The target is 50S ribosomal protein L15, from an uncultured bacterium.

Target sequence: MRSPKRGFTNIFKKQYDIVNLKDLERFADAESVTIQTLAEAGIVSGKKPVKLLANGEIASALSITVNACSEAAARKINDAGGKVEIV

Starting binder sequence: HPYHYSAEMADAIEVFEPAFIAYDMARRGELSPAEKEQVKRGFRELYDRTARHFSEEARRFLRNFYRELLAVLNQ

Backbone model:
């Protein structure tokens, strides 16, 4: 039986710029938020992939495009009527 | 219900999954001395990069976990 290689040095390899829901409050009236939108606002560096996390609350239906999203963050976005796209 | 695991706690657990894997491997005696040092550095670097994005409760949980991790790594 073949097992996937588990490279220990790779265990911390993925590095994300992190965005929380509270960081999105300023975009409450926007149709959509993209990685470029976040970088232009200075919320992310633009040099790393972006992961959305659930700290904070979302009050409006917001469409957001990120590279990864936690399960909790996706749930909060969806519950507010928004959506998360992963690129 | 989420009283024990807030969304922020769940996020911290998800982001720090590599550390939980390393803890399990350390308990099983599966880490070399060099790998143990890599775990210590990896955790510290990840924490330093991400801590500001977590609640104080999640940060305390992560620091308490790190103490447990060090105890196993230093056996």

The structures here were computed rather than measured, so every effect on binding is a prediction.

## Trial 1: Positions 11, 18 and 38

We began with three swaps in the binder: D to M at position 11, P to T at position 18, and Q to A at position 38. Together they were predicted to destabilize the complex severely.

In the first helix, D11 had hydrogen-bonded to the target's S70 and A54 backbone while resting against L53 and A54. P18 had sat against the target's I11 and F12, and Q38, in the second helix, had grazed F8 and T9. The variant could not be placed reliably. Methionine is a poor substitute for aspartate in hydrogen bonds, but any of the swaps could have been responsible.

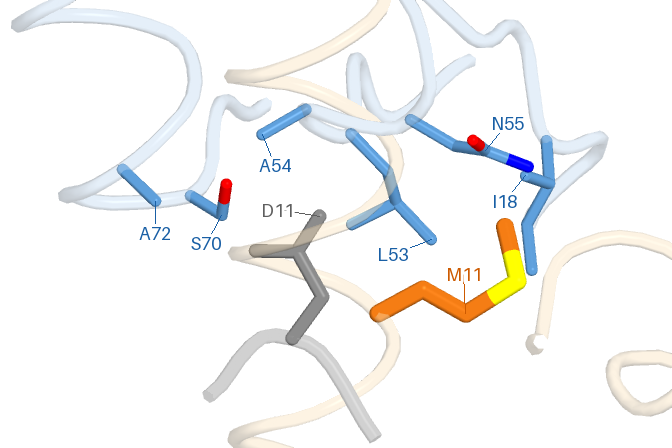
D to M at position 11, laid onto the earlier pose near L53, A54 and S70, with the old side chain gray, the new one orange and target residues blue. Throughout, dashed lines are the polar contacts of just the one model drawn; some don't hold up in repeat predictions, and the text doesn't count them.

## Trial 2: Position 11

Next came D to N at position 11, alone. This too was predicted to destabilize the complex greatly, leaving no trustworthy pose.

Asparagine is nearly the shape of aspartate, but it is neutral and replaces a hydrogen-bond acceptor with a donor. That suggested the site by the target's A54 and S70 depended on the carboxylate itself. The starting design remained the baseline.

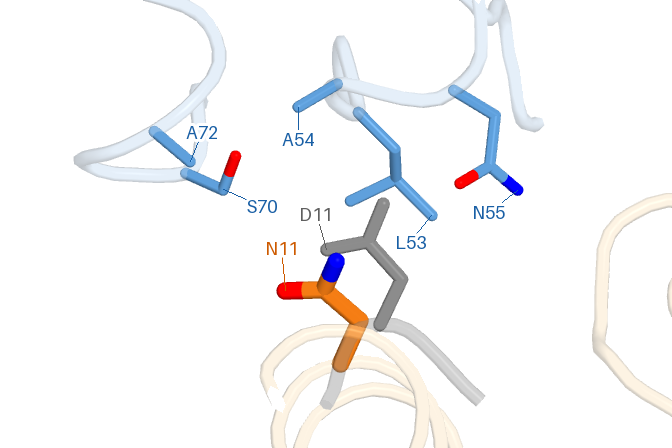
D to N at position 11, near the target's L53, A54 and S70.

## Trial 3: Positions 14, 39 and 53

This trial combined E to Q at position 14, V to I at position 39, and H to W at position 53. The prediction was a large destabilization of the complex.

The binder's E14 had formed a salt bridge with the target's K51, and V39 had touched F8. H53 had lain against the target's I18, with a backbone hydrogen bond to N20. Losing a charge or adding bulk might have hurt, but without a dependable pose we could not tell which.

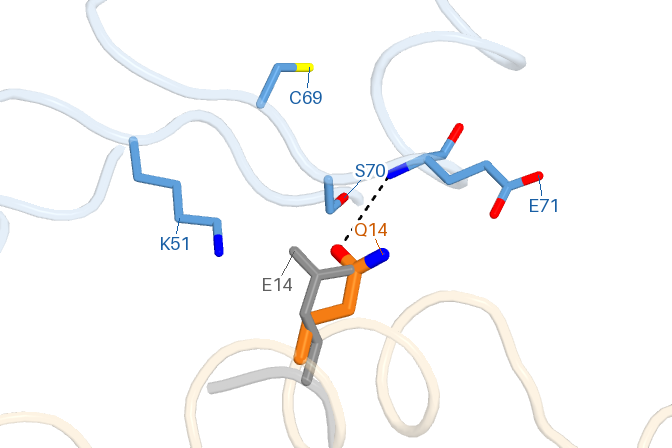
E to Q at position 14, near the target's K51, S70 and E71.

## Trial 4: Positions 18, 19 and 35

Here the swaps were P to L at position 18, A to L at position 19, and E to W at position 35. They were predicted to destabilize the complex sharply.

The original side chains had faced a hydrophobic stretch of target helix, with P18 on I11 and F12, A19 just reaching F12, and E35 on F8. All the replacements were larger, so crowding was plausible, though the variant's placement was too uncertain to show it.

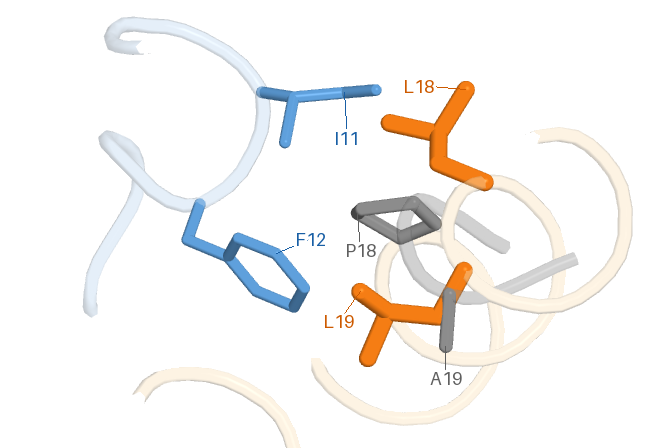
P to L at position 18 and A to L at position 19, laid onto the earlier pose beside the target's I11 and F12.

## Trial 5: Position 54

For F to K at position 54, the complex was predicted to be far less stable.

F54, in a binder loop, had leaned on L53 in a target strand. With lysine, no convincing pose emerged. A flexible, charged side chain was probably a poor cover for that leucine. We still had the starting design as the baseline.

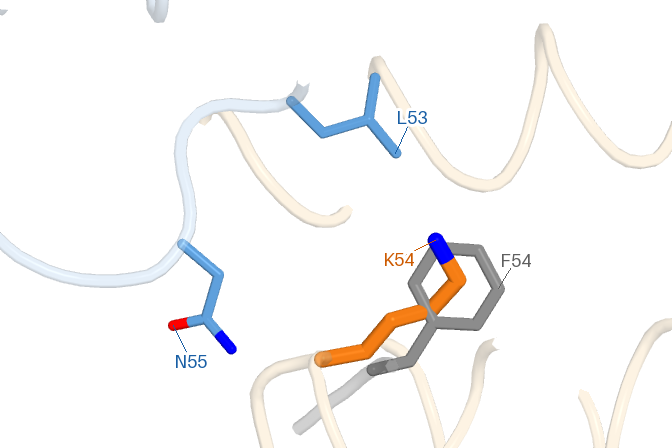
F to K at position 54, near the target's L53 and N55.

## Trial 6: Positions 10 and 19

A to Q at position 10 came with A to G at position 19. The pair was predicted to stabilize the complex and became the baseline.

A10 had made no steady contact, whereas Q10 brushed the target's A72. Position 19 touched the target's F12 only lightly, before and after. Elsewhere, the binder's Q38 settled against the target's T9, and its F43 against F12. Removing a methyl group may have let the helices nestle closer, but neither swap was tested alone.

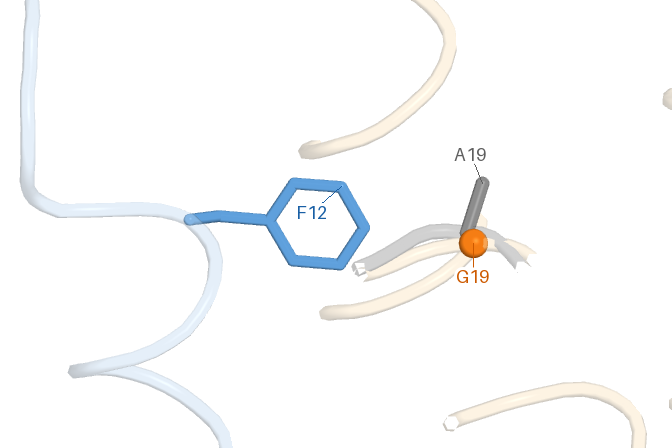
A to G at position 19, beside the target's F12.

## Trial 7: Position 49

Swapping R to T at position 49 left the predicted stability of the complex about the same.

R49, in the second helix, had touched the target's Q15 but also sat near the positive charge of K48. Threonine made no steady contact, and the binder's Q38 slipped off T9. Relief from repulsion perhaps offset the lost packing. The baseline kept its arginine.

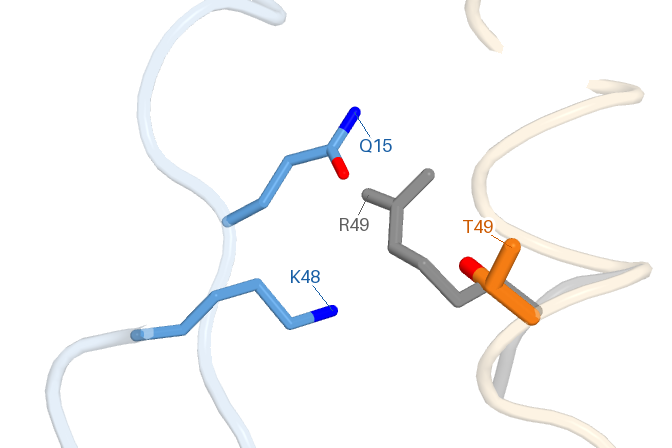
R to T at position 49, near the target's Q15 and K48.

## Trial 8: Position 35

The swap of E to D at position 35 was predicted to stabilize the complex, and it was carried forward.

In the baseline, E35 had only skimmed the target's S3 and F8. The shorter aspartate hydrogen-bonded to S3 and packed against F8. The binder's Q38 and R49 gained hydrogen bonds to the backbone of the target's F8 and F12, respectively, and Q10 moved against A72. R49 also left the vicinity of the target's K48, although the binder's M25 lost touch with F8. The same charge on a shorter arm apparently allowed a better overall fit.

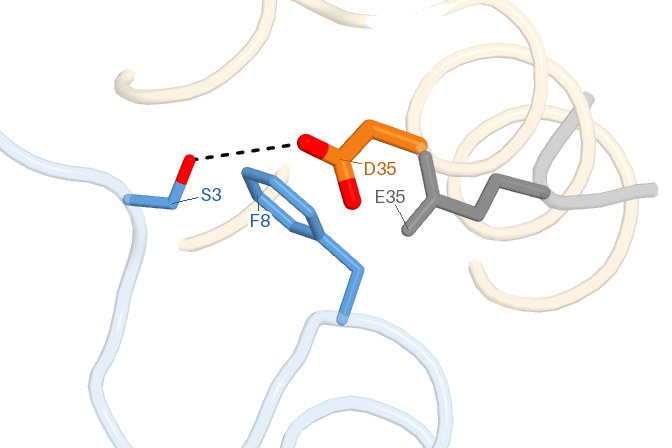
E to D at position 35, beside the target's S3 and F8.

## Trial 9: Position 10

With Q to E at position 10, the complex was predicted to be about as stable as before.

By now Q10 was touching the target's A72 and hydrogen-bonding to R75. Glutamate made a salt bridge with R75 but gave up the A72 contact. This looked like an even trade, and glutamine stayed.

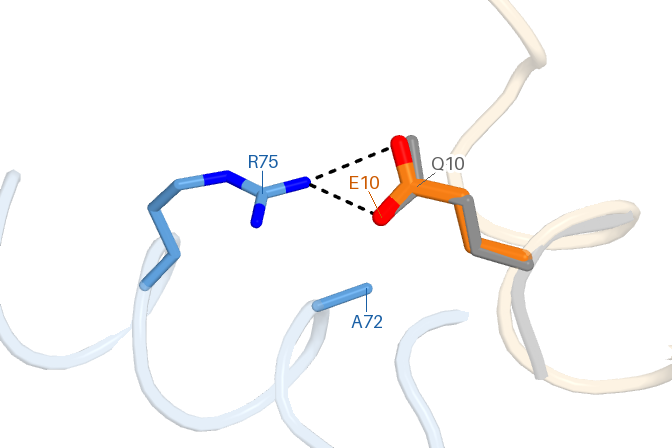
Q to E at position 10, near the target's A72 and R75.

## Trial 10: Position 46

L to I at position 46 was predicted to destabilize the complex substantially, so leucine was retained.

Both side chains reached the target's F12 from the second helix. However, the binder lost the hydrogen bonds from Q10 to the target's R75 and from R49 to the F12 backbone. Isoleucine branches closer to the main chain, which may have shifted how the helix sat.

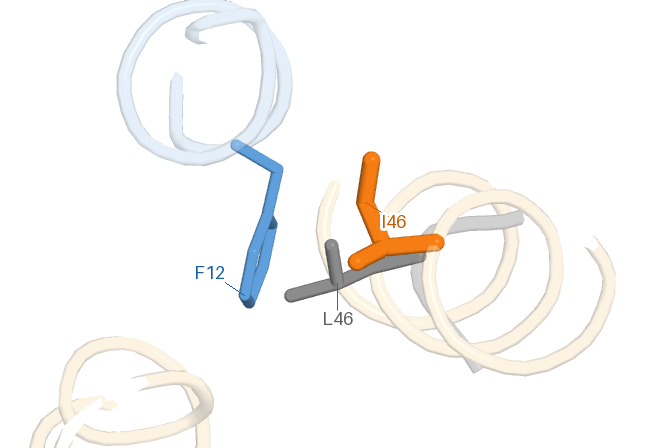
L to I at position 46, against the target's F12.

## Trial 11: Positions 22 and 30

The next pair was A to E at position 22 and E to K at position 30. It was predicted to destabilize the complex, and the baseline stood.

Position 22 touched the target's F8 as either residue, while position 30, in a loop, made no steady contact. The binder's Q38 lost its hydrogen bond to the F8 backbone. A charge beside that aromatic ring may have been unwelcome, though the loop swap could also have contributed.

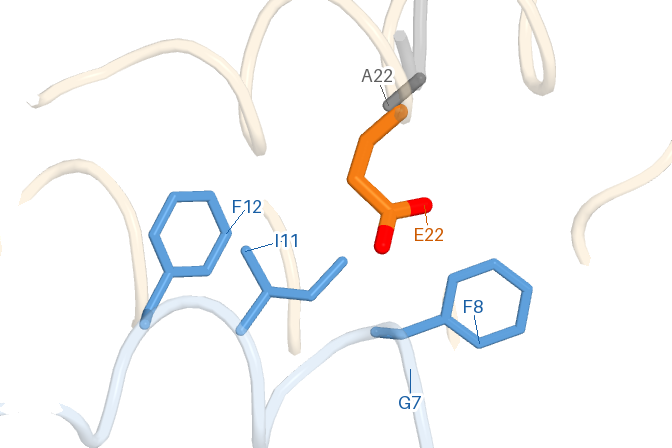
A to E at position 22, near the target's F8, I11 and F12.

## Trial 12: Positions 15, 34 and 50

Then came V to H at position 15, A to Q at position 34, and T to N at position 50. The set was predicted to stabilize the complex, and all three entered the baseline.

V15 had made only glancing contact with the target's K51 and L53. H15 lay against K51 and hydrogen-bonded to it, while the binder's E14 lost its salt bridge to that lysine. Position 34 still had no steady partner, and position 50 stayed on the target's I18. Histidine offered the most visible explanation, but its share was not isolated.

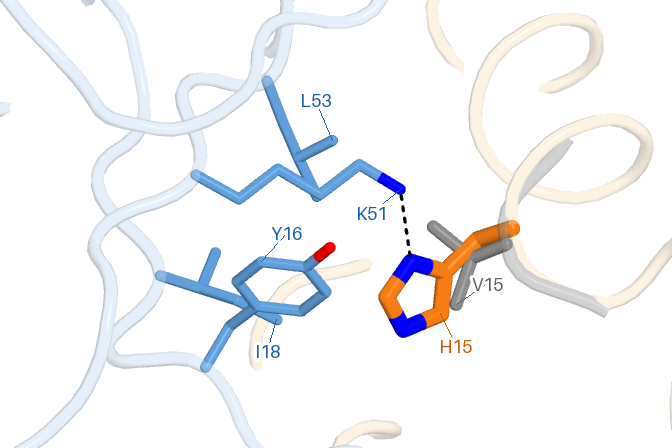
V to H at position 15, near the target's I18, K51 and L53.

## Trial 13: Positions 14, 38 and 53

A large predicted destabilization of the complex followed the swaps E to D at position 14, Q to E at position 38, and H to K at position 53.

E14 had touched the target's S70 and hydrogen-bonded to the E71 backbone, despite their like charges. The shorter D14 had no steady contact. E38 preserved the contacts with the target's F8 and T9, and the binder's K53 kept those with I18 and N20, adding a hydrogen bond to the I18 backbone. Elsewhere, the binder's Q10 and M25 let go of R75 and S3, respectively. Lost reach at position 14 was one possible cause, and none of the swaps was kept.

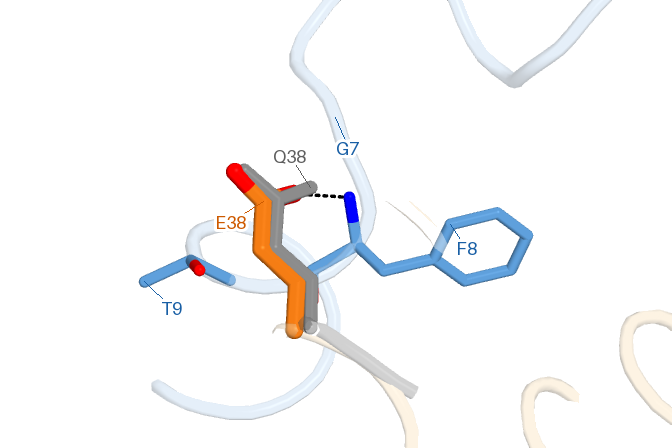
Q to E at position 38, beside the target's F8 and T9.

## Trial 14: Positions 7, 18 and 50

This trial introduced A to E at position 7, P to E at position 18, and N to D at position 50. The complex was predicted to be heavily destabilized, and the baseline held.

A7 had scarcely reached the target, whereas E7 packed against its A72 and K76 and formed salt bridges with R75 and K76. But E18 and D50 now carried charges into the existing hydrophobic contacts with the target's I11, F12 and I18. The binder's Q38 also lost its bond to the F8 backbone. Those costs may have outweighed the salt bridges.

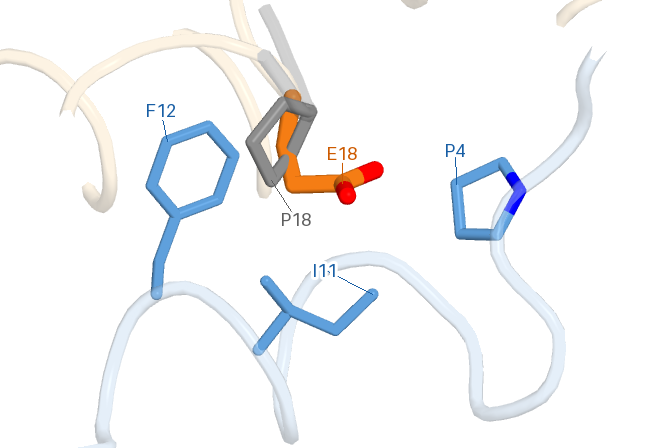
P to E at position 18, near the target's P4, I11 and F12.

## Trial 15: Position 11

D to S at position 11 was predicted to destabilize the complex strongly, so aspartate stayed.

Serine kept the hydrogen bonds to the target's S70 and A54 backbone, and still touched L53. It lost the packing against A54, and the binder's N50 came away from I18. Methionine, asparagine and serine all lacked the carboxylate, suggesting that its charge and geometry mattered beyond simply making hydrogen bonds.

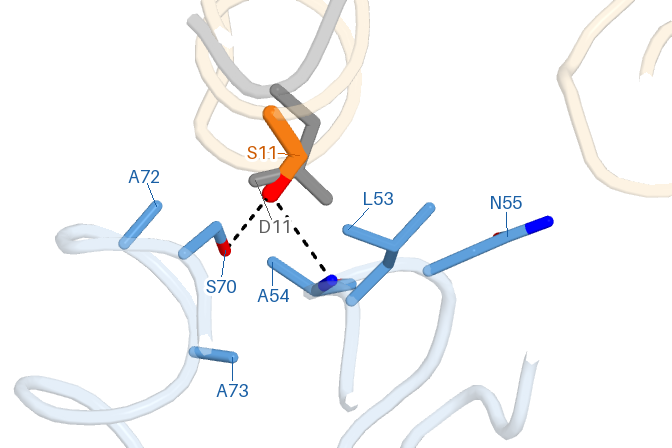
D to S at position 11, near the target's L53, A54 and S70.

## Trial 16: Position 15

Replacing the side chain, H to D at position 15, was predicted to destabilize the complex by a wide margin.

Aspartate formed a salt bridge with the target's K51 but lost histidine's packing against it. The binder's Q38 also lost its bond to the F8 backbone, and N50 left I18. Since both valine and histidine had been tolerated, this site seemed to prefer an uncharged side chain with some bulk.

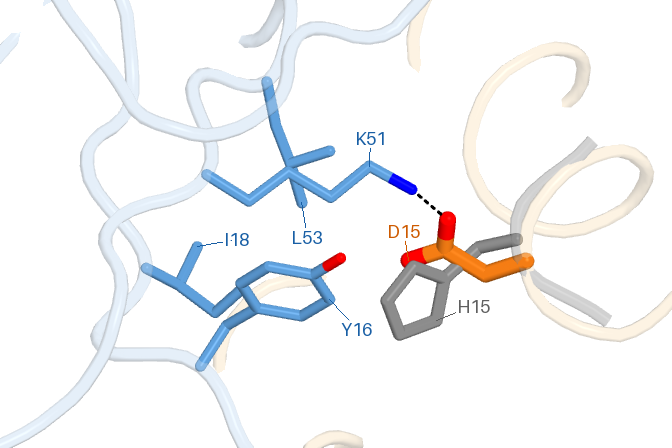
H to D at position 15, near the target's I18, K51 and L53.

## What this target wanted

The best design was the baseline from trial 12, which also carried the swaps from trials 6 and 8. It was predicted to form a far more stable complex than the starting design, with a confidently modeled interface.

Final binder sequence: HPYHYSAEMQDAIEHFEPGFIAYDMARRGELSPQDKEQVKRGFRELYDRNARHFSEEARRFLRNFYRELLAVLNQ

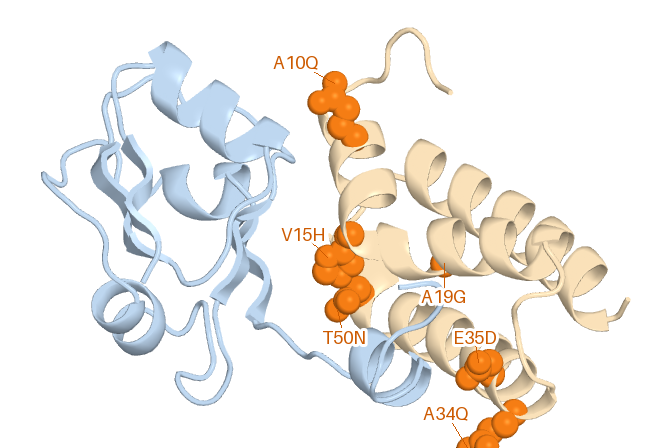
The whole final complex, with the target pale blue, the binder pale orange and the side chains that differ from the start shown as orange spheres.

Along the binder's first helix, the predictions favored aspartate at position 11, facing the target's A54 and S70. They accepted glutamine or glutamate at position 10, facing R75, and preferred histidine to aspartate at position 15, against K51. The binder's E14 stayed beside the target's S70 and E71, though it was never swapped alone.

Around the target's F8, I11 and F12, the predictions favored a close, largely hydrophobic fit. The binder supplied compact P18, G19 and A22, along with L31, V39, F43 and, specifically, leucine at position 46. Aspartate was preferred to glutamate at position 35, although its hydrogen bond to S3 was absent from the final model. Farther along, the binder's N50 and H53 covered the target's I18, and F54 supplied an aromatic ring against L53.

The predictions argued against removing the carboxylate at position 11, using isoleucine at position 46, or putting lysine at position 54. Less certainly, because those swaps came in groups, they disfavored bulk or charge at positions 18, 19 and 22. And although the target offered several positive side chains, no variant that added a salt bridge was predicted to stabilize the complex.